The binder covers a surface of short strands and connecting loops on its target, an acyltransferase from Bacteroidales.

Target sequence: MVIQKQSLKTAVEGIFIGKDVWIGAQCSILKGAKINNGAVIGAQSLVNKEIPSYAVAFGTPAEVKSYRK

Starting binder, an 88-residue minibinder: DDKITVNHEFDIKKKKLSVSIKAPKSFSEKSVKNLLDLAERNARQGINGKGPGPGFKFKKLKAKNVKVERSISEDGDNLILTATATAQ

In silico complex, binder last:
């Protein structure tokens, strides 16, 4: 069975970006980053590590500040 | 070396939000497609102010109709994957 509507659950060249992820302006996502489902990355952030599901993270490097709903 | 960058460009007068992802040309076609889908989703969410969190200036526009155009261009050793949402 082929899933036609593919979500952004992607492990690309050492970068993983899950489904329903928001990435703000002027962000850099480095090799080794893992942005899990539903995470929000604030503007002007550098992501170099794992961001938990539904976390709101920002900064250089990005750190979790809160969680969505 | 292996990184992506995300940028937004917002035109208030034309009610347009562009989300651009710069990614290495070495990324697979599947990865490129997935990143372009990410750009489109973020553009659709952002143009209507449904994007969560800080860094977005245009969060109260509520458009019933949104048109999205997608493009891929080259910039040196990178691809620029762009999705532009226009509120109708």

The binder's first strand pairs with the backbone of target Q26, C27 and I29. Its first helix lies across target V12, I17 and W22, and a later loop reaches target W22 and V40. All structures and outcomes here are computed from models of the interface, not measured. Each step edits the parent sequence, the best design so far, and is compared with it.

## Step 1: N34E

N34E replaces a first-helix asparagine that rests against target T10. Taken alone, this variant is predicted to bind more tightly than the parent sequence, and the edit is carried forward. E34 hydrogen-bonds to the backbone of target A11 and packs against V12, while binder R41 gains a hydrogen bond to target T10. The longer side chain probably reaches a backbone donor that asparagine cannot.

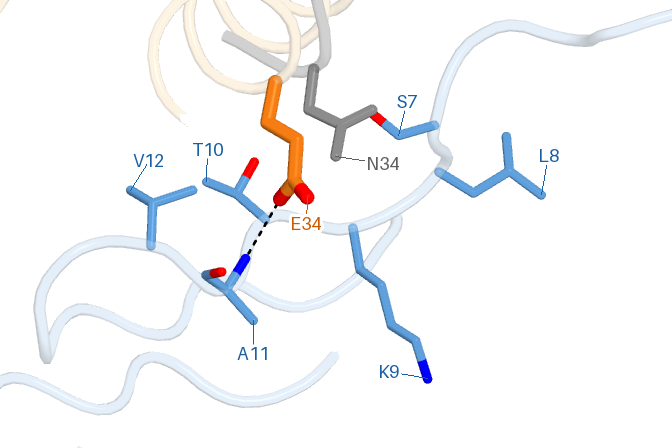
N34E near target T10, A11 and V12, with the old side chain gray, the new one orange and target residues blue. Only one of the repeated predictions is pictured each time, with dashes for its possible hydrogen bonds; some don't hold up in repeat predictions, and the text doesn't count them.

## Step 2: I4R

I4R changes a first-strand isoleucine that contacts target I15 and I29 and pairs with the I29 backbone. The prediction is a large setback. R4 finds no stable partner, the binder shifts, and binder D2 and K3 lose hold of target K31 and L30. A charged side chain likely fits this hydrophobic patch poorly, loosening the end of the strand.

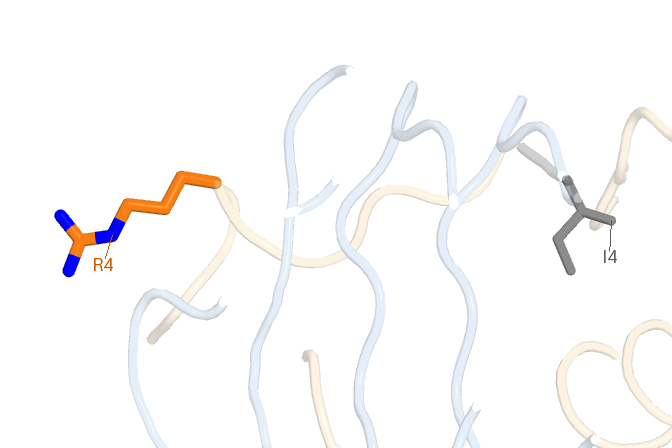
I4R, with the old binder superimposed on the new pose.

## Step 3: N7L and E34F

N7L alters a strand residue hydrogen-bonded to the backbone of target Q26, and E34F replaces the glutamate at target A11 and V12. The pair is predicted to reduce binding sharply. L7 still touches target Q26, and F34 lies against target T10, V12 and I17, but both hydrogen bonds disappear. Nonpolar contact apparently fails to replace them, although neither edit is isolated.

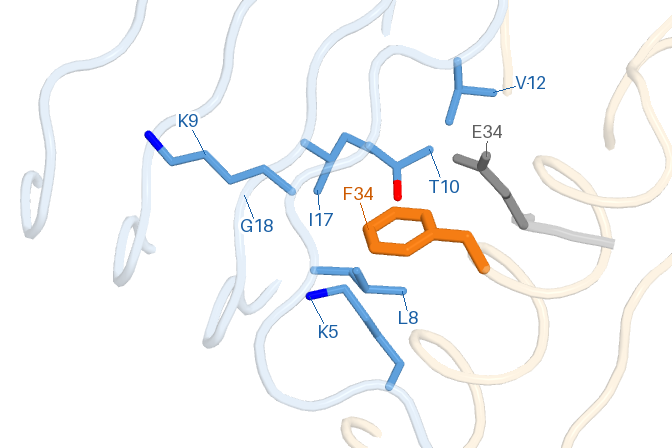
E34F among target residues including T10, V12 and I17.

## Step 4: V32I

V32I enlarges a first-helix valine with no steady target contact. The variant is expected to bind about as tightly as the parent sequence, which is retained. I32 also stays clear of the target, so its extra carbon presumably has little to act on.

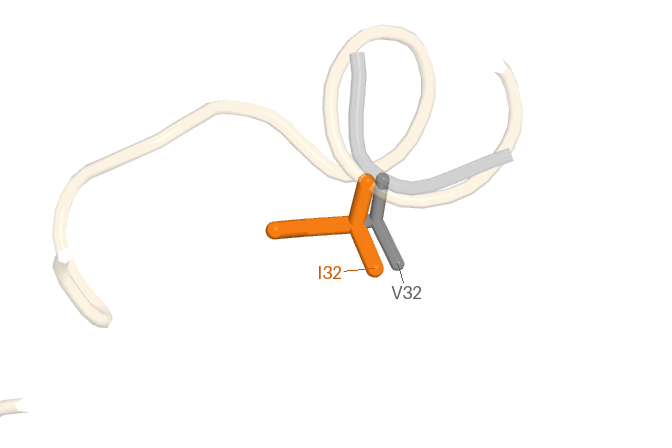
Close-up of binder edit V32I.

## Step 5: Q45Y and G53Y

Q45Y replaces a helix glutamine packed against target W22, and G53Y a loop glycine that grazes the same ring. Together they are a large predicted setback. Y53 packs against target W22, but Y45 leaves it and only brushes target Q6. Either the lost glutamine contact or the loss of glycine's flexibility could be responsible.

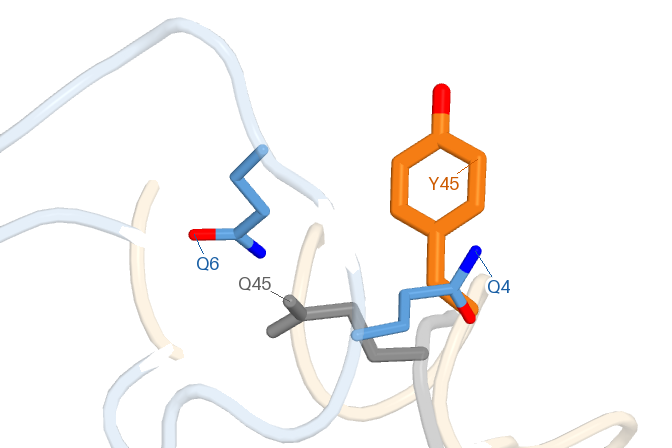
Q45Y near target Q4 and Q6, with the old binder superimposed on the new pose.

## Step 6: A23L

A23L enlarges a second-strand alanine that has no stable contact with the target. The edit is predicted to reduce binding. L23 makes no contact either, yet binder D2, S31 and E34 lose packing against target K31, E13 and V12, respectively. The added bulk may disturb how the binder's own fold presents these residues.

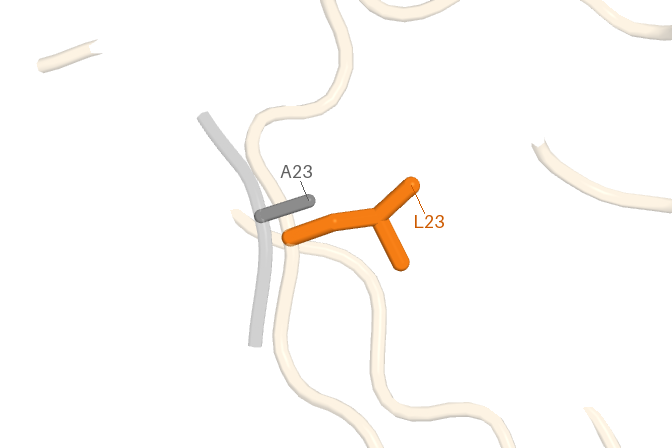
Close-up of binder edit A23L.

## Step 7: R41H and N42D

R41H replaces a helix arginine that lies along target S7 to K9 and hydrogen-bonds to T10 and the S7 backbone. N42D changes its neighbor, which bonds to the backbone of target V21 and I23 and touches W22. This variant is predicted to bind less tightly than the parent sequence. The binder shifts, H41 keeps only target L8, and D42 disengages. Aspartate cannot donate hydrogen bonds to backbone carbonyls and histidine lacks arginine's reach, so both may contribute.

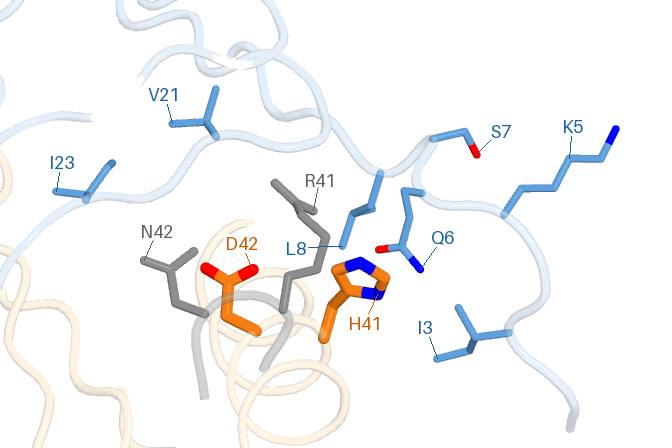
R41H and N42D near target S7, L8, V21 and I23.

## Step 8: E34N and R41E

E34N reverts the glutamate bonded to target A11, while R41E reverses the charge of the residue spanning target S7 to T10. The computed result is a setback. N34 only skims target S7, and E41 has no lasting contact. Step 1 suggests that the reversion carries some of the cost, and losing arginine's hydrogen-bond donors probably adds to it.

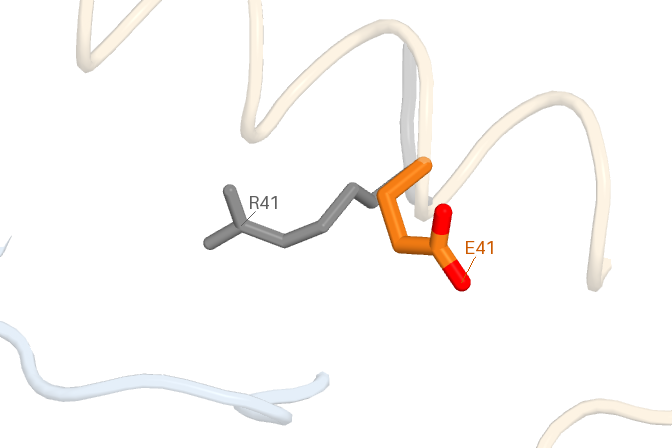
R41E, with the old binder superimposed on the new pose.

## Step 9: K16T

K16T replaces a second-strand lysine that does not engage the target. No effect on binding is predicted, and the edit is not kept. T16 likewise has no partner, which probably explains the tolerance.

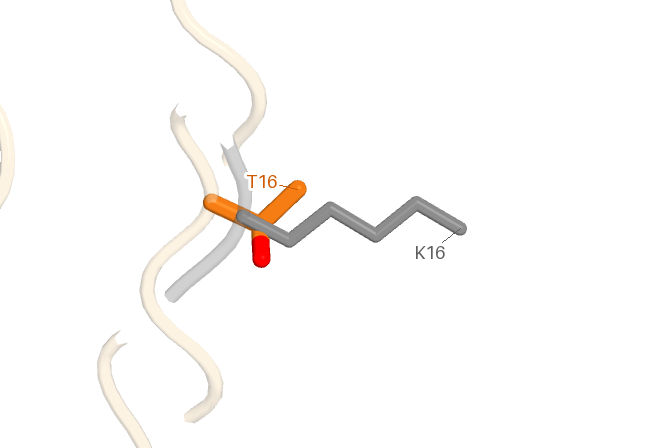
Close-up of binder edit K16T.

## Step 10: N42Q and F56E

N42Q lengthens the amide side chain bonded to the backbone of target V21 and I23, and F56E replaces a second-helix phenylalanine with no steady target contact. This variant is expected to bind more tightly than the parent sequence, and both edits are carried forward. Q42 preserves those bonds and the packing against target W22, while E56 stays off the interface. Binder Q45 gains a bond to the target V21 backbone, and binder K50 a salt bridge with target D20. The longer amide may seat the helix better, but an indirect effect of F56E is also possible.

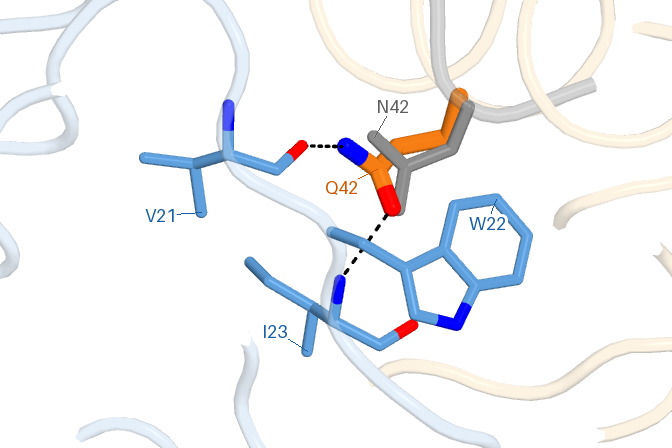
N42Q beside target V21, W22 and I23.

## Step 11: K3A

K3A shortens a first-strand lysine lying against target L30. The change is neutral in the model and is not kept. A3 still touches target L30, suggesting that this contact needs neither length nor charge.

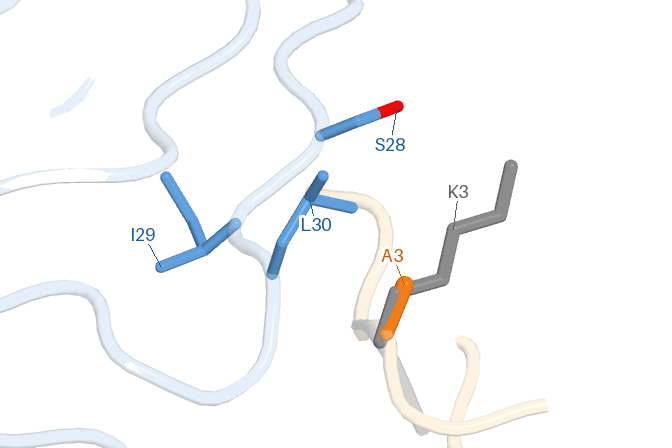
K3A beside target S28, I29 and L30.

## Step 12: E34F and G46A

E34F again replaces the glutamate at target A11 and V12, now with G46A at a helix glycine that grazes target W22. Binding is predicted to weaken. F34 contacts target V12 and I17 without the A11 bond, and A46 meets target W22. Binder R41 and Q42 lose their bonds to target T10 and V21, respectively. Both F34 variants fare poorly, which casts suspicion on phenylalanine, though each includes another edit.

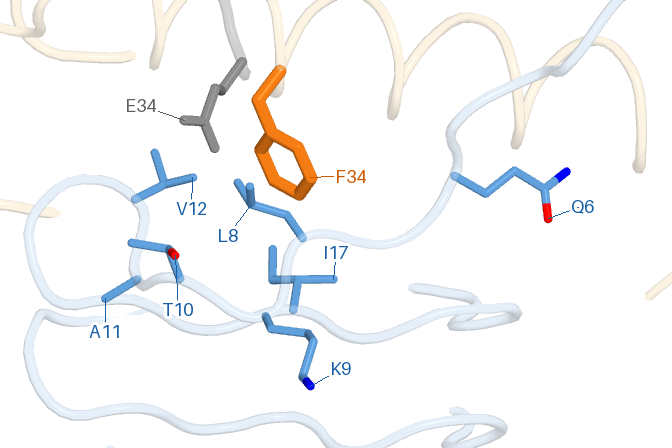
E34F among target residues including A11, V12 and I17.

## Step 13: G51S

G51S adds a side chain to a loop glycine in marginal contact with target W22. On its own, it is predicted to leave binding about as tight as in the parent sequence, which is retained. Binder S51 and P54 pack against target W22, while the Q45 bond and K50 salt bridge that the binder gained in step 10 disappear. The gains may offset the losses, or those polar contacts may matter little.

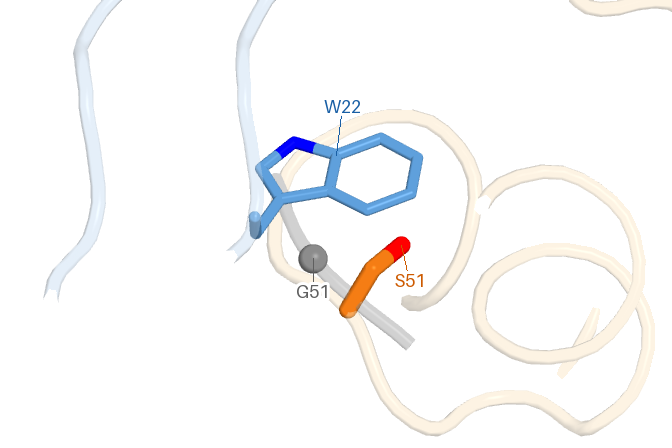
G51S beside target W22.

## Step 14: S31L

S31L replaces a helix serine that sits against target V12 and E13 and hydrogen-bonds to E13. The predicted setback is large. L31 keeps only packing with target E13. Binder E34 loses target A11 and V12, and binder I4 loses target I15. Leucine lacks the hydroxyl and is probably too bulky for this close approach.

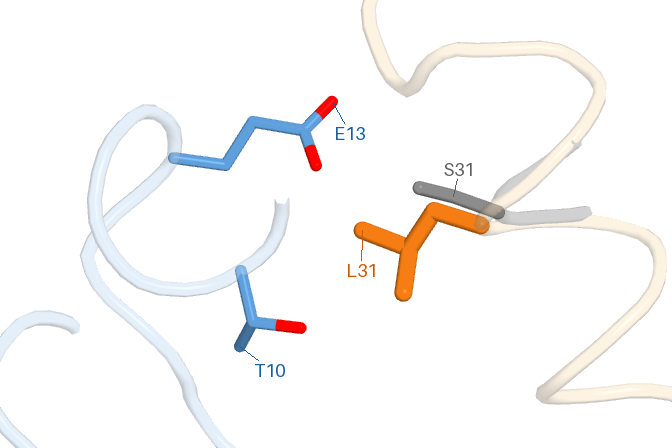
S31L near target T10 and E13, with the old binder superimposed on the new pose.

## Step 15: H8Y and G51I

H8Y changes a strand histidine that touches target W22, G24 and A25 and bonds to the I23 backbone. G51I replaces the loop glycine near target W22. The pair is expected to reduce binding. Y8 keeps these contacts except target W22, which I51 now packs against, and the binder K50 salt bridge is lost. Step 13 loses that bridge at no net cost, so tyrosine's fit or isoleucine's bulk is the likelier cause.

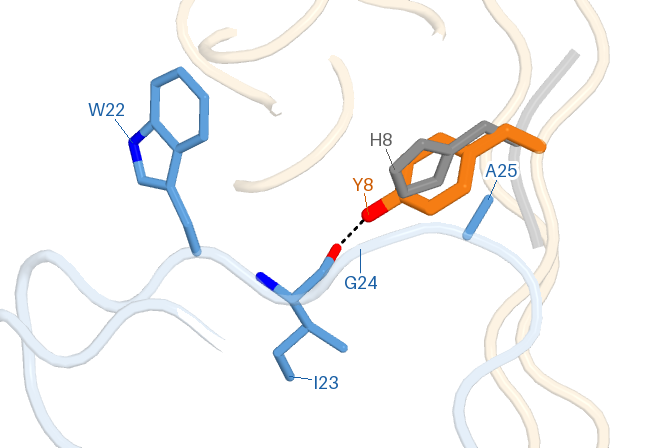
H8Y beside target W22, I23, G24 and A25.

## Step 16: K3R

K3R exchanges the strand lysine on target L30 for another basic residue. The variant roughly matches the parent sequence in predicted affinity and is not kept. R3 maintains the contact, as alanine does, suggesting a permissive position.

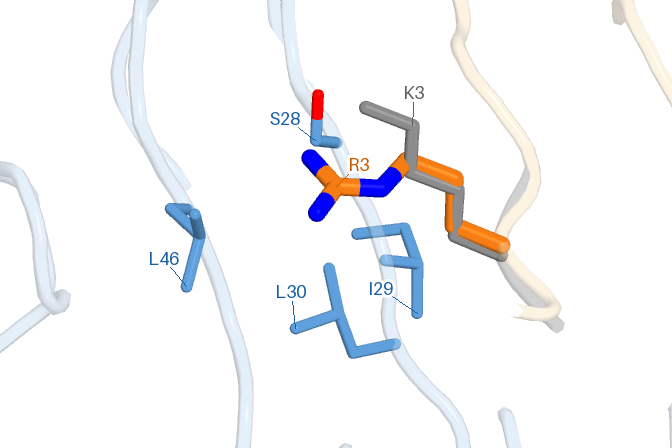
K3R near target S28, I29, L30 and L46.

## Step 17: T5L

T5L replaces a first-strand threonine that lightly touches target C27 and S28. The computed change is neutral, and threonine stays. L5 packs against target S28, but a small polar partner probably offers leucine little hydrophobic surface.

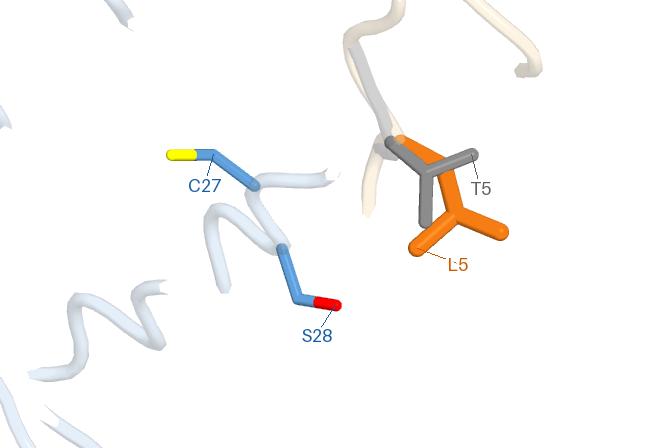
T5L beside target C27 and S28.

## Step 18: P52F

P52F replaces a loop proline that now only skims target W22 and V40. Predicted binding is about the same, and the edit is not kept. F52 rests against target V40, a contact that may be too peripheral to matter.

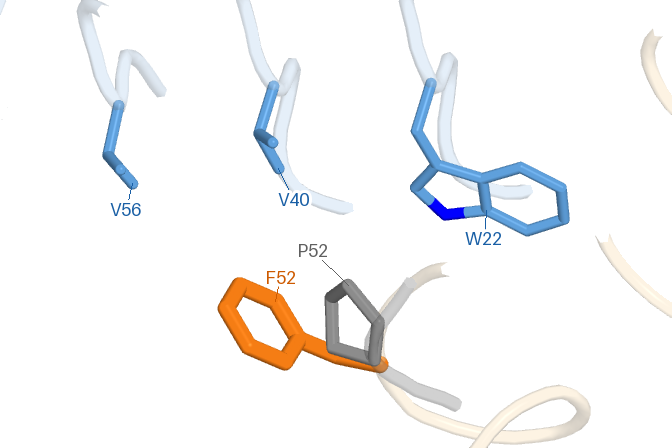
P52F near target W22, V40 and V56.

## The final design and what the target favors

The best design carries N34E, N42Q and F56E. It is predicted to bind far better than the starting design, with a confidently modelled interface.

Final sequence: DDKITVNHEFDIKKKKLSVSIKAPKSFSEKSVKELLDLAERQARQGINGKGPGPGEKFKKLKAKNVKVERSISEDGDNLILTATATAQ

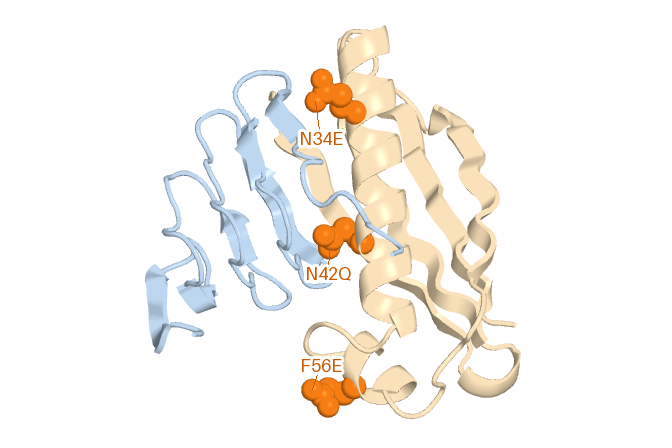
The final complex, with the target pale blue, the binder pale orange and side chains that differ from the start as orange spheres.

The predictions favor a binder strand paired with the target backbone, with hydrophobic I4 against target I15 and I29 and, less certainly, H8 beside target W22. Along the helix they favor side chains that form hydrogen bonds: small S31 at target E13, and E34 reaching the target A11 backbone. Paired edits also point to long, basic R41 at target T10 and to the amides Q42 and Q45 around target V21 to I23.

Binder positions 3, 5, 16, 32 and 52 tolerate the edits tried, as does 51 with serine, without predicted gain. The models argue against arginine at binder position 4, added bulk at 23 or 31, and trading the helix's hydrogen bonds for aromatic packing.